# Substitutions in a nanobody against a Bacillaceae acylphosphatase

The target is an acylphosphatase from Bacillaceae.

Target sequence: MECWLMKVYGRVQGVGFRYFTQTEALTLNINGWAKNEDDGTVTVYAIGTASSLEAFLTKVETGPPFAKVKKVTVNKQEEWTNPSTFQIR

Starting nanobody, numbered sequentially along the chain: QVQLQESGGGLVQAGGSLRLSCAASGRTFGIITMAWFRQTPGKEREFVAAIELFDGSPLYADSVKGRLTISRGNAKNTVSLQMNVLKPDDTAVYYCAAYWLTPTDSRLYWGQGTQVTVSS

Modelled complex:
């Protein structure tokens, strides 16, 4: 189990990005949350197996239909708490 | 199935205003985002604006920011686009779109479009 903190750049707020991310997380057994930030980015906190997180990253990089993802940064966390769900914040 | 119906298009002089509306019907429970695109002949559809239905968070294309306002309507799964200070360059067919998402399925729906013509 790993924890990745992702920052998503682009046309990514107002387009259902957090809900798209939650749906993909459910399919991949990813726990965590997604949050719209004041700077226009989306933060995604994700906990799962390394293989599930790689698949999840590919989905995040694609995004929902109205989104235009420019970049996703990933910072692996050394300490984390495992939420039981994937939340929209 | 989801059906989208646009209304409010027409002819207006430059500097004028129009309000477009889009209503969704059918299996609307999964619609999470509604958006407006526009298209002129020979060009690809251009993103104009989108809004998340649950919290009303909008997004605008840079070319329309400050002149066009997307908002949720009073009826569920209805959005409108207030278009102010219209320019001849805003002439296009305006399409409503909806992003439909459930845990097991996702779909993108389009309306048939409404013509907006801005005369100089």
């Amino acid at each position: 189990m790993e924890c990745w903190l992702m920052k998503v750049y682009g046309r990514v707020q107002g387009v259902g990005f957090r809900y798209f991310t939650q749906t993909e997380a459910l399919t991949l057994n990813i726990n965590g949350w997604a949050k719209n930030e004041d700077d226009g980015t989306v933060t995604v906190y994700a906990i799962g197996t390394a293989s599930s997180l790689e698949a999840f990253l590919t989905k995040v990089e694609t995004g929902p239909p109205f989104a235009k993802v420019k970049k996703v940064t990933v910072n692996k966390q050394e300490e984390w708490t495992n939420p039981s769900t994937f939340q929209i914040r | 199935q989801v059906q989208l119906q646009e209304s409010g298009g027409g002819l207006v002089q430059a500097g004028g205003s129009l309000r477009l509306s889009c209503a969704a019907s059918g299996r609307t429970f999964g619609i999470i985002t509604m958006a407006w695109f526009r298209q002129t002949p020979g060009k690809e559809r251009e993103f104009v604006a989108a809004i998340e239905l649950f919290d009303g968070s909008p997004l605008y294309a840079d070319s329309v920011k400050g002149r066009l306002t997307i908002s949720r309507g009073n009826a569920k799964n209805t959005v409108s686009l207030q278009m102010n200070v219209l320019k001849p360059d805003d002439t296009a067919v305006y399409y409503c779109a909806a992003y439909w998402l459930t845990p097991t399925d996702s779909r993108l729906y389009w309306g048939q479009g409404t013509q907006v013509t801005v005369s100089s």

All structures and binding effects here are computational predictions, with no experimental measurements behind them.

## T33H and Y99I

The first design changes two of the nanobody's binding loops. T33, in CDR1, touches target V15 and F66 and hydrogen-bonds to the backbone of target G16. Y99, in CDR3, lies against target P64, P65 and F66.

Predicted affinity falls sharply, and the starting sequence remains the working design. The variant has no reliable placement on the target. Histidine may be too bulky, or isoleucine may cover the target's rings poorly, but the pairing hides their separate effects.

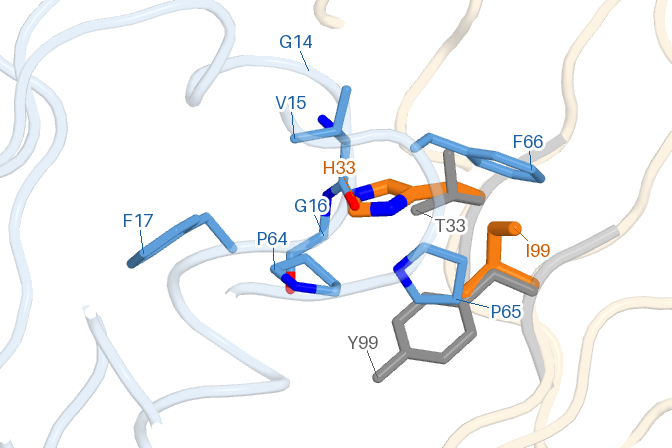
T33H and Y99I are laid onto the earlier pose near target V15, G16 and P64 to F66, with old side chains gray, new ones orange and target residues blue. These views use one predicted model apiece and draw its polar contacts as dashes; the text counts only contacts that most of the models share.

## Y99L

Here leucine replaces the CDR3 tyrosine that rests on target P64, P65 and F66. The modelled interaction gets much weaker, and no trustworthy pose emerges. Leucine is hydrophobic, so that property alone seems insufficient. Proline and phenylalanine both pair well with flat aromatic faces, which probably explains the preference for tyrosine.

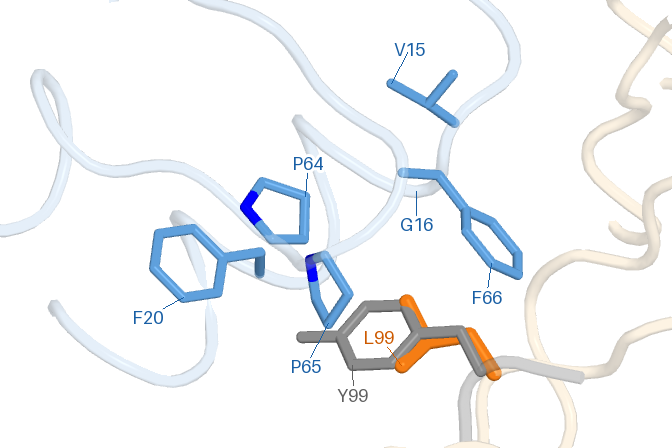
Y99L is shown with target F20, P64, P65 and F66.

## E52I and L59H

Both substitutions are in CDR2. Binder E52 touches target G14 and G16, hydrogen-bonds to the G16 backbone and forms a salt bridge with target R18. Binder L59 leans on target R11.

The pair is predicted to diminish binding greatly. H59 reaches target R11, G14 and V15 and hydrogen-bonds to the Q13 backbone, while I52 keeps only the G14 contact. Losing glutamate's charge and hydrogen bond plausibly outweighs anything histidine adds, although neither change is isolated.

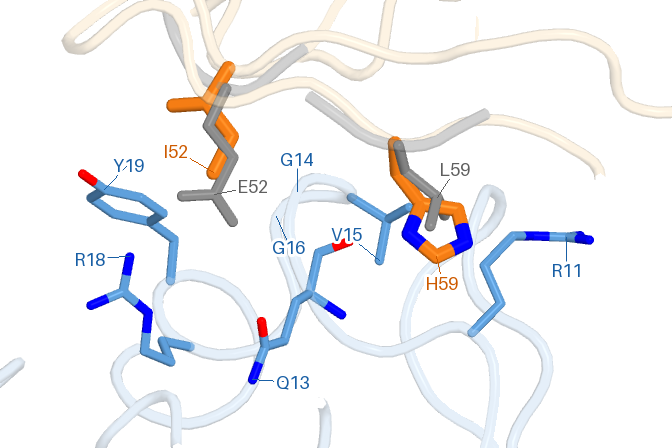
E52I and L59H appear beside target R11, Q13 to G16 and R18.

## F54H

F54, in CDR2, only grazes target Y19. With histidine in its place, predicted affinity is about the same, and the substitution is not kept. H54 sits against that tyrosine and hydrogen-bonds to it. The new bond may merely repay the cost of taking polar groups out of water.

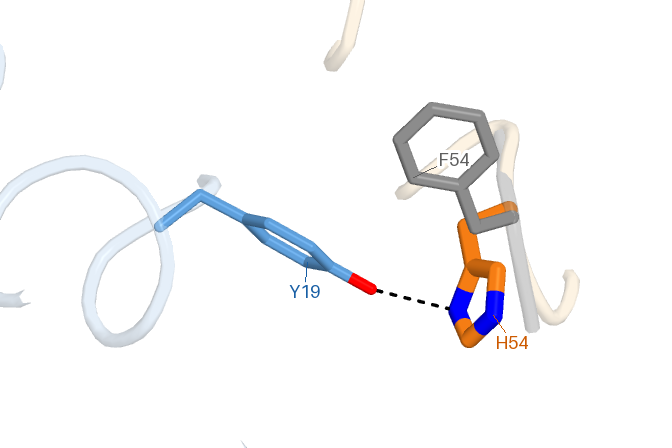
F54H is shown next to target Y19.

## E52P and Y99E

Proline replaces the CDR2 glutamate that engages target G14, G16 and R18, and glutamate replaces the CDR3 tyrosine on target P64 to F66. Predicted affinity is far lower, with no dependable pose to inspect. Either change could be responsible: proline cannot form a salt bridge, and a charged side chain is a poor match for nonpolar rings.

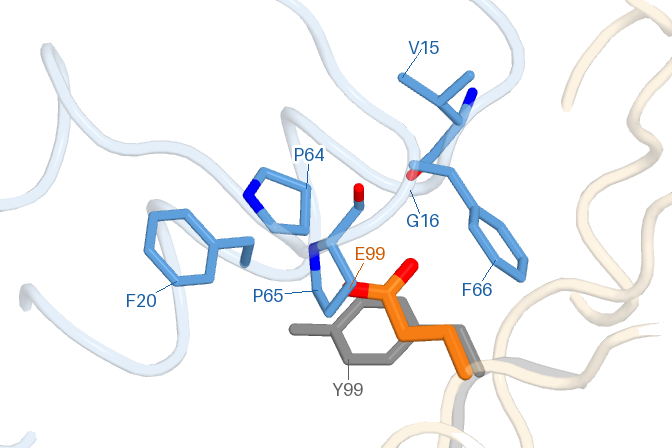
Y99E is shown with target F20 and P64 to F66.

## L59I and A97M

Binder L59, in CDR2, contacts target R11, and A97, in CDR3, contacts target F66. Changing them to isoleucine and methionine makes the modelled interaction weaker.

I59 touches target R11, Q13 and G14. M97 still meets target F66, but binder A35 loses its contact with that ring. The long methionine may crowd a snug pocket, though a cost from I59 cannot be excluded.

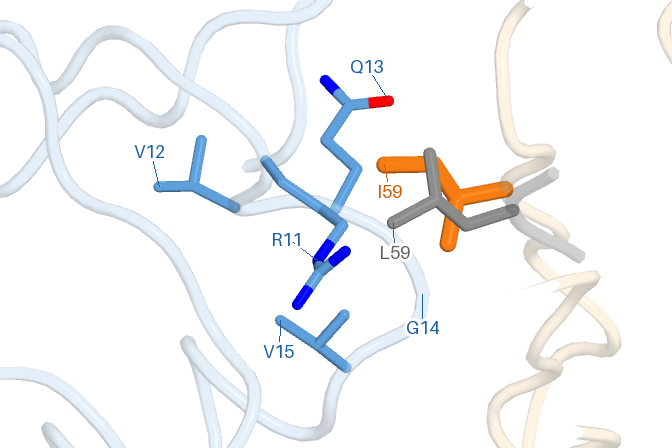
L59I appears alongside target R11 to V15.

## E52N

This design puts asparagine in place of the CDR2 glutamate that bonds to target G16 and R18. Predicted affinity falls steeply, and the nanobody cannot be placed with confidence. Asparagine is polar but shorter and uncharged, which suggests that the site needs glutamate's reach, its charge or both.

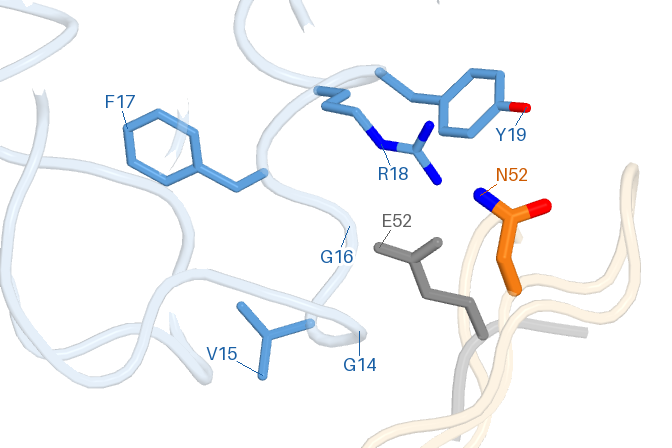
E52N is shown with target G14 to Y19.

## T33L and E52S

Leucine replaces CDR1's T33, which touches target V15 and F66, and serine replaces CDR2's E52, the partner of target R18. Both original residues hydrogen-bond to the backbone of target G16.

The modelled interaction gets far weaker and yields no reliable pose. Leucine's side chain cannot hydrogen-bond, and serine is short and neutral, so together they may release the hold on this target loop.

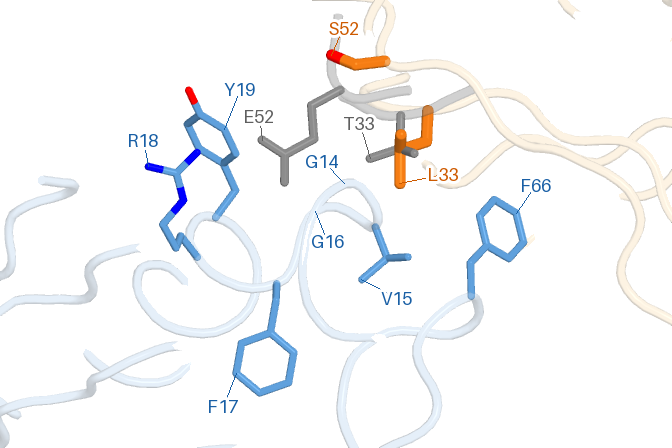
T33L and E52S appear near target V15, G16, R18 and F66.

## A35S

A35, in CDR1, presses against target F66, and serine adds a hydroxyl to it. This is predicted to diminish binding, so the starting sequence is still the working design.

S35 keeps the contact with target F66 and binder W110 gains one, but binder T33 and Y99 lose theirs. A polar group in this hydrophobic pocket probably disturbs how the ring sits.

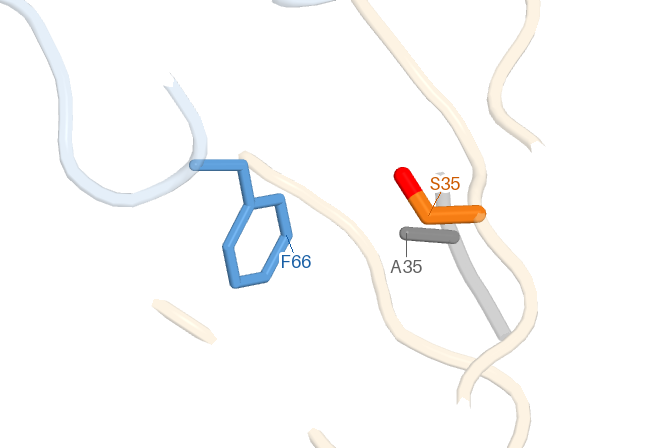
A35S is shown beside target F66.

## E52L

Leucine now takes the place of the CDR2 glutamate facing target G14, G16 and R18. Predicted affinity is much lower. L52 touches only target Y19, with neither the salt bridge nor the backbone hydrogen bond. A hydrophobic contact apparently cannot replace those polar interactions.

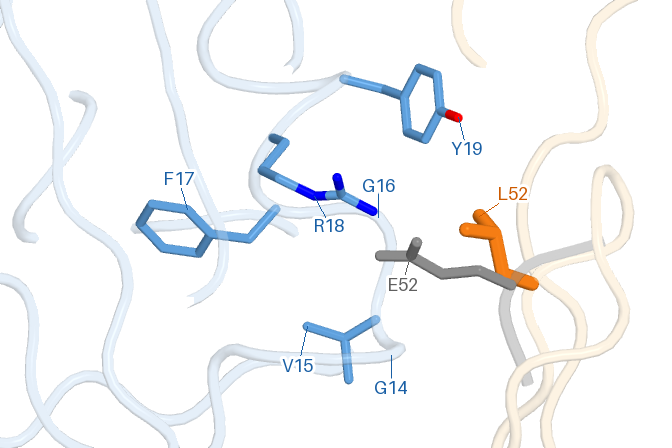
E52L appears with target G14 to Y19.

## L108A

L108, in CDR3, lies against target P65 and F66, and alanine trims its side chain to a methyl group. Predicted affinity rises, and this becomes the working design.

A108 still touches both target residues. Binder framework residue W110 now reaches target F66, while binder T33 loses contact with it. The smaller side chain may let the ring settle more comfortably. The W110 contact is unlikely to be the whole explanation, since it also appears with A35S.

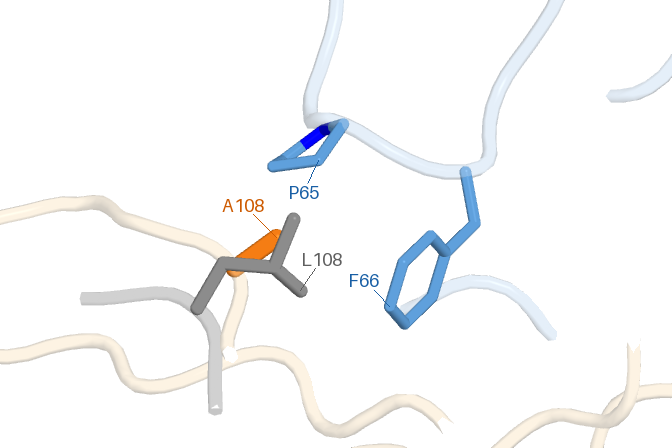
L108A is shown with target P65 and F66.

## P58T

P58, in CDR2, has no consistent contact with the target. Swapping it for threonine leaves predicted affinity essentially unchanged, and the working design keeps proline.

T58 makes no steady contact either. The salt bridge from binder D55 to target R18, also seen in the starting design, reappears without any clear benefit.

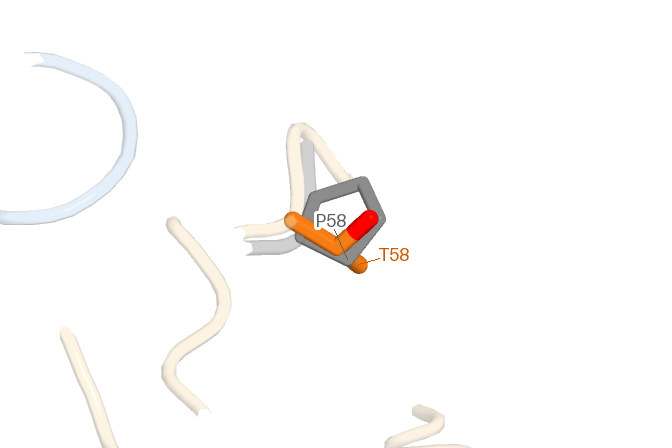
P58T is shown with no target residue close enough to draw.

## T33V and L59D

In the working design, CDR1's T33 touches target V15, and CDR2's L59 rests on target R11. Replacing them with valine and aspartate is predicted to boost binding, and both substitutions are carried forward.

V33 contacts target V15 and F66, and binder E52 regains its packing against target G16. D59 only brushes target R11, Q13 and G14. Valine is close to threonine in shape but nonpolar, which may suit its hydrophobic neighbours. Aspartate might benefit from the nearby arginine's charge, though no salt bridge appears. Neither substitution can take sole credit.

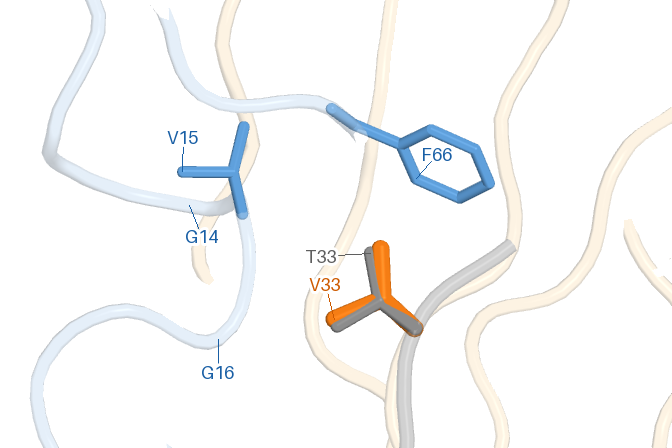
T33V appears among target G14, V15, G16 and F66.

## P58T with V33 and D59 in place

The same CDR2 substitution is tried on the updated working design, where P58 lightly touches target G14. Predicted affinity holds steady, and the change is not adopted. T58 makes the same glancing contact, so this side chain seems to contribute little.

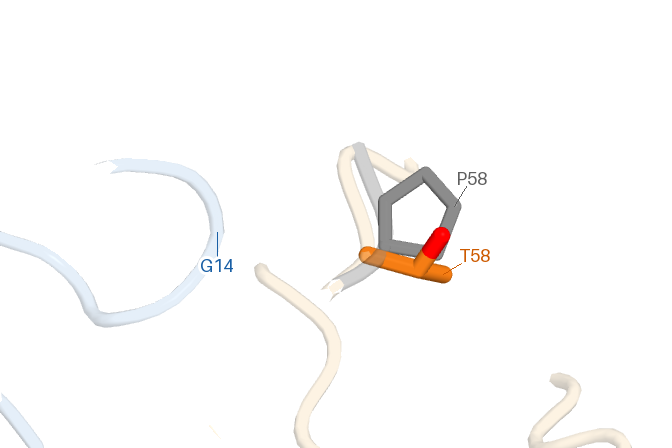
P58T is shown near target G14.

## S57V and P58T

These CDR2 neighbours each skim target G14. With valine at 57 and threonine at 58, the modelled interaction gets stronger, and the pair joins the working design.

V57 sits against target G14, while T58 stays peripheral. Binder E52 gains a hydrogen bond to the target G14 backbone, and binder D55 gains one to target Y19. Because P58T alone is neutral on this background, valine is the likely driver, though it may depend on its new neighbour. Glycine leaves the target's backbone accessible, and valine may fill that space and steady CDR2.

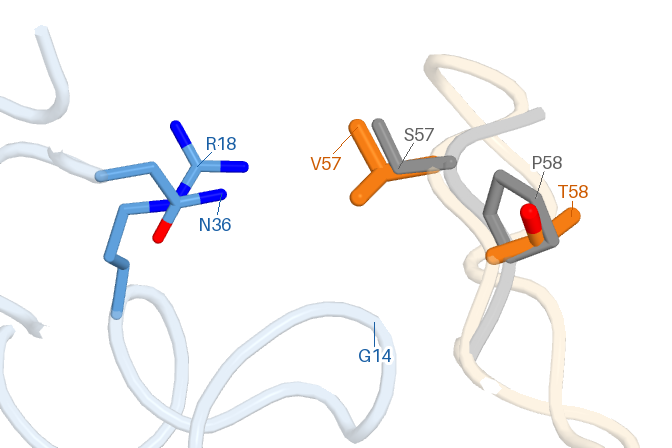
S57V and P58T appear with target G14, R18 and N36.

## D59N

D59, in CDR2, now makes only faint contact with target R11 and Q13, and asparagine removes its charge. Predicted affinity stays about level, so aspartate remains.

N59 lies against target R11 and hydrogen-bonds to the target Q13 backbone. Either the charge matters little here or these contacts offset its loss.

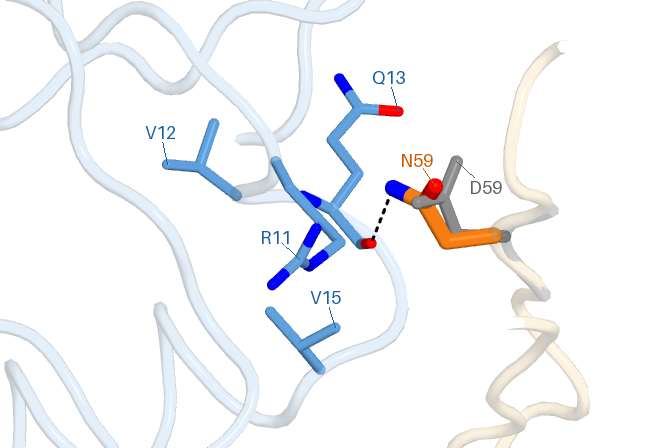
D59N is shown beside target R11, V12, Q13 and V15.

## V57L and L101E

Leucine replaces CDR2's V57, which contacts target G14, and glutamate replaces CDR3's L101, which lies on the target helix at Y19 and T23. Predicted affinity falls, and neither substitution is kept.

L57 still meets target G14, but E101 touches only target T23. New contacts from binder F47 to target V15 and from binder Y99 to target G16 do not make up the difference. Putting a charge where leucine covered an aromatic ring is a plausible cause, although the larger residue at 57 could contribute.

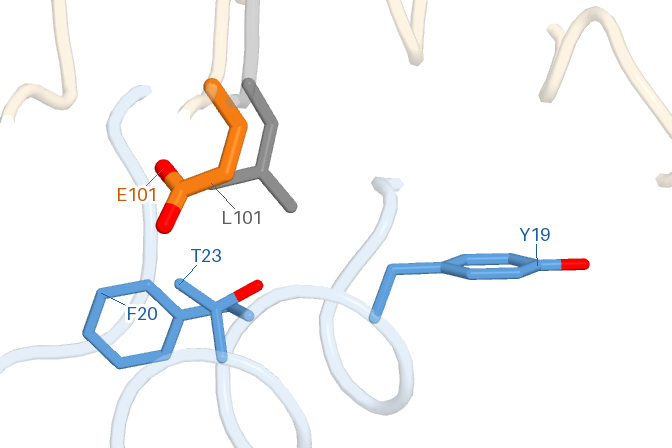
L101E appears next to target Y19, F20 and T23.

## The final design

The best design overall carries T33V, S57V, P58T, L59D and L108A. Its predicted affinity is far higher than that of the starting nanobody, and its interface is modelled with confidence.

Final sequence: QVQLQESGGGLVQAGGSLRLSCAASGRTFGIIVMAWFRQTPGKEREFVAAIELFDGVTDYADSVKGRLTISRGNAKNTVSLQMNVLKPDDTAVYYCAAYWLTPTDSRAYWGQGTQVTVSS

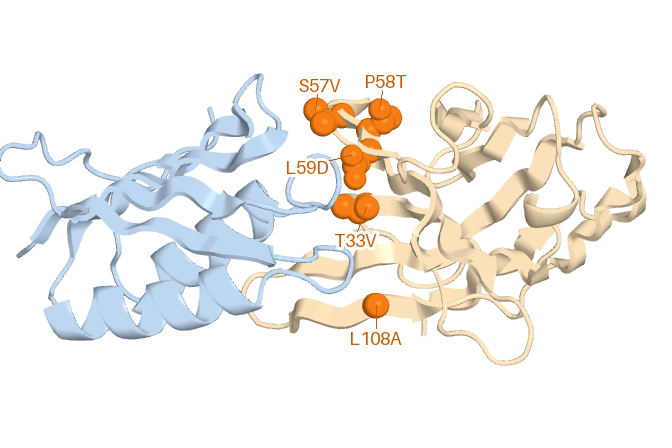
The whole final complex shows the target in pale blue and the binder in pale orange, with side chains that differ from the start as orange spheres.

## What this target wants from a binder

The predictions favor a close, nonpolar fit around target F66. Binder V33, A35, A97 and A108 supply small side chains, while F37, Y99 and W110 supply aromatic ones, with Y99 also covering target P64 and P65. Alanine is preferred to leucine at 108. Avoid serine at 35 and nonaromatic replacements at 99. Larger residues at 33 and 97 also look unfavorable, though they are tested only in pairs.

At target G14 to R18, the predictions favor glutamate at binder position 52. In the final design it hydrogen-bonds to the backbone of target G14, V15 and G16 and joins binder D55 in pairing with target R18. Every design that replaces it has far lower predicted affinity. Nearby, binder V57, tested alongside T58, appears to suit target G14.

Along the target helix, the favored design keeps hydrophobic binder I32 and L101 against Y19, and paired evidence argues against a negative charge at 101. Binder positions 54, 58 and 59 look more tolerant, and an added hydrogen bond at 54 or 59 brings no clear predicted gain.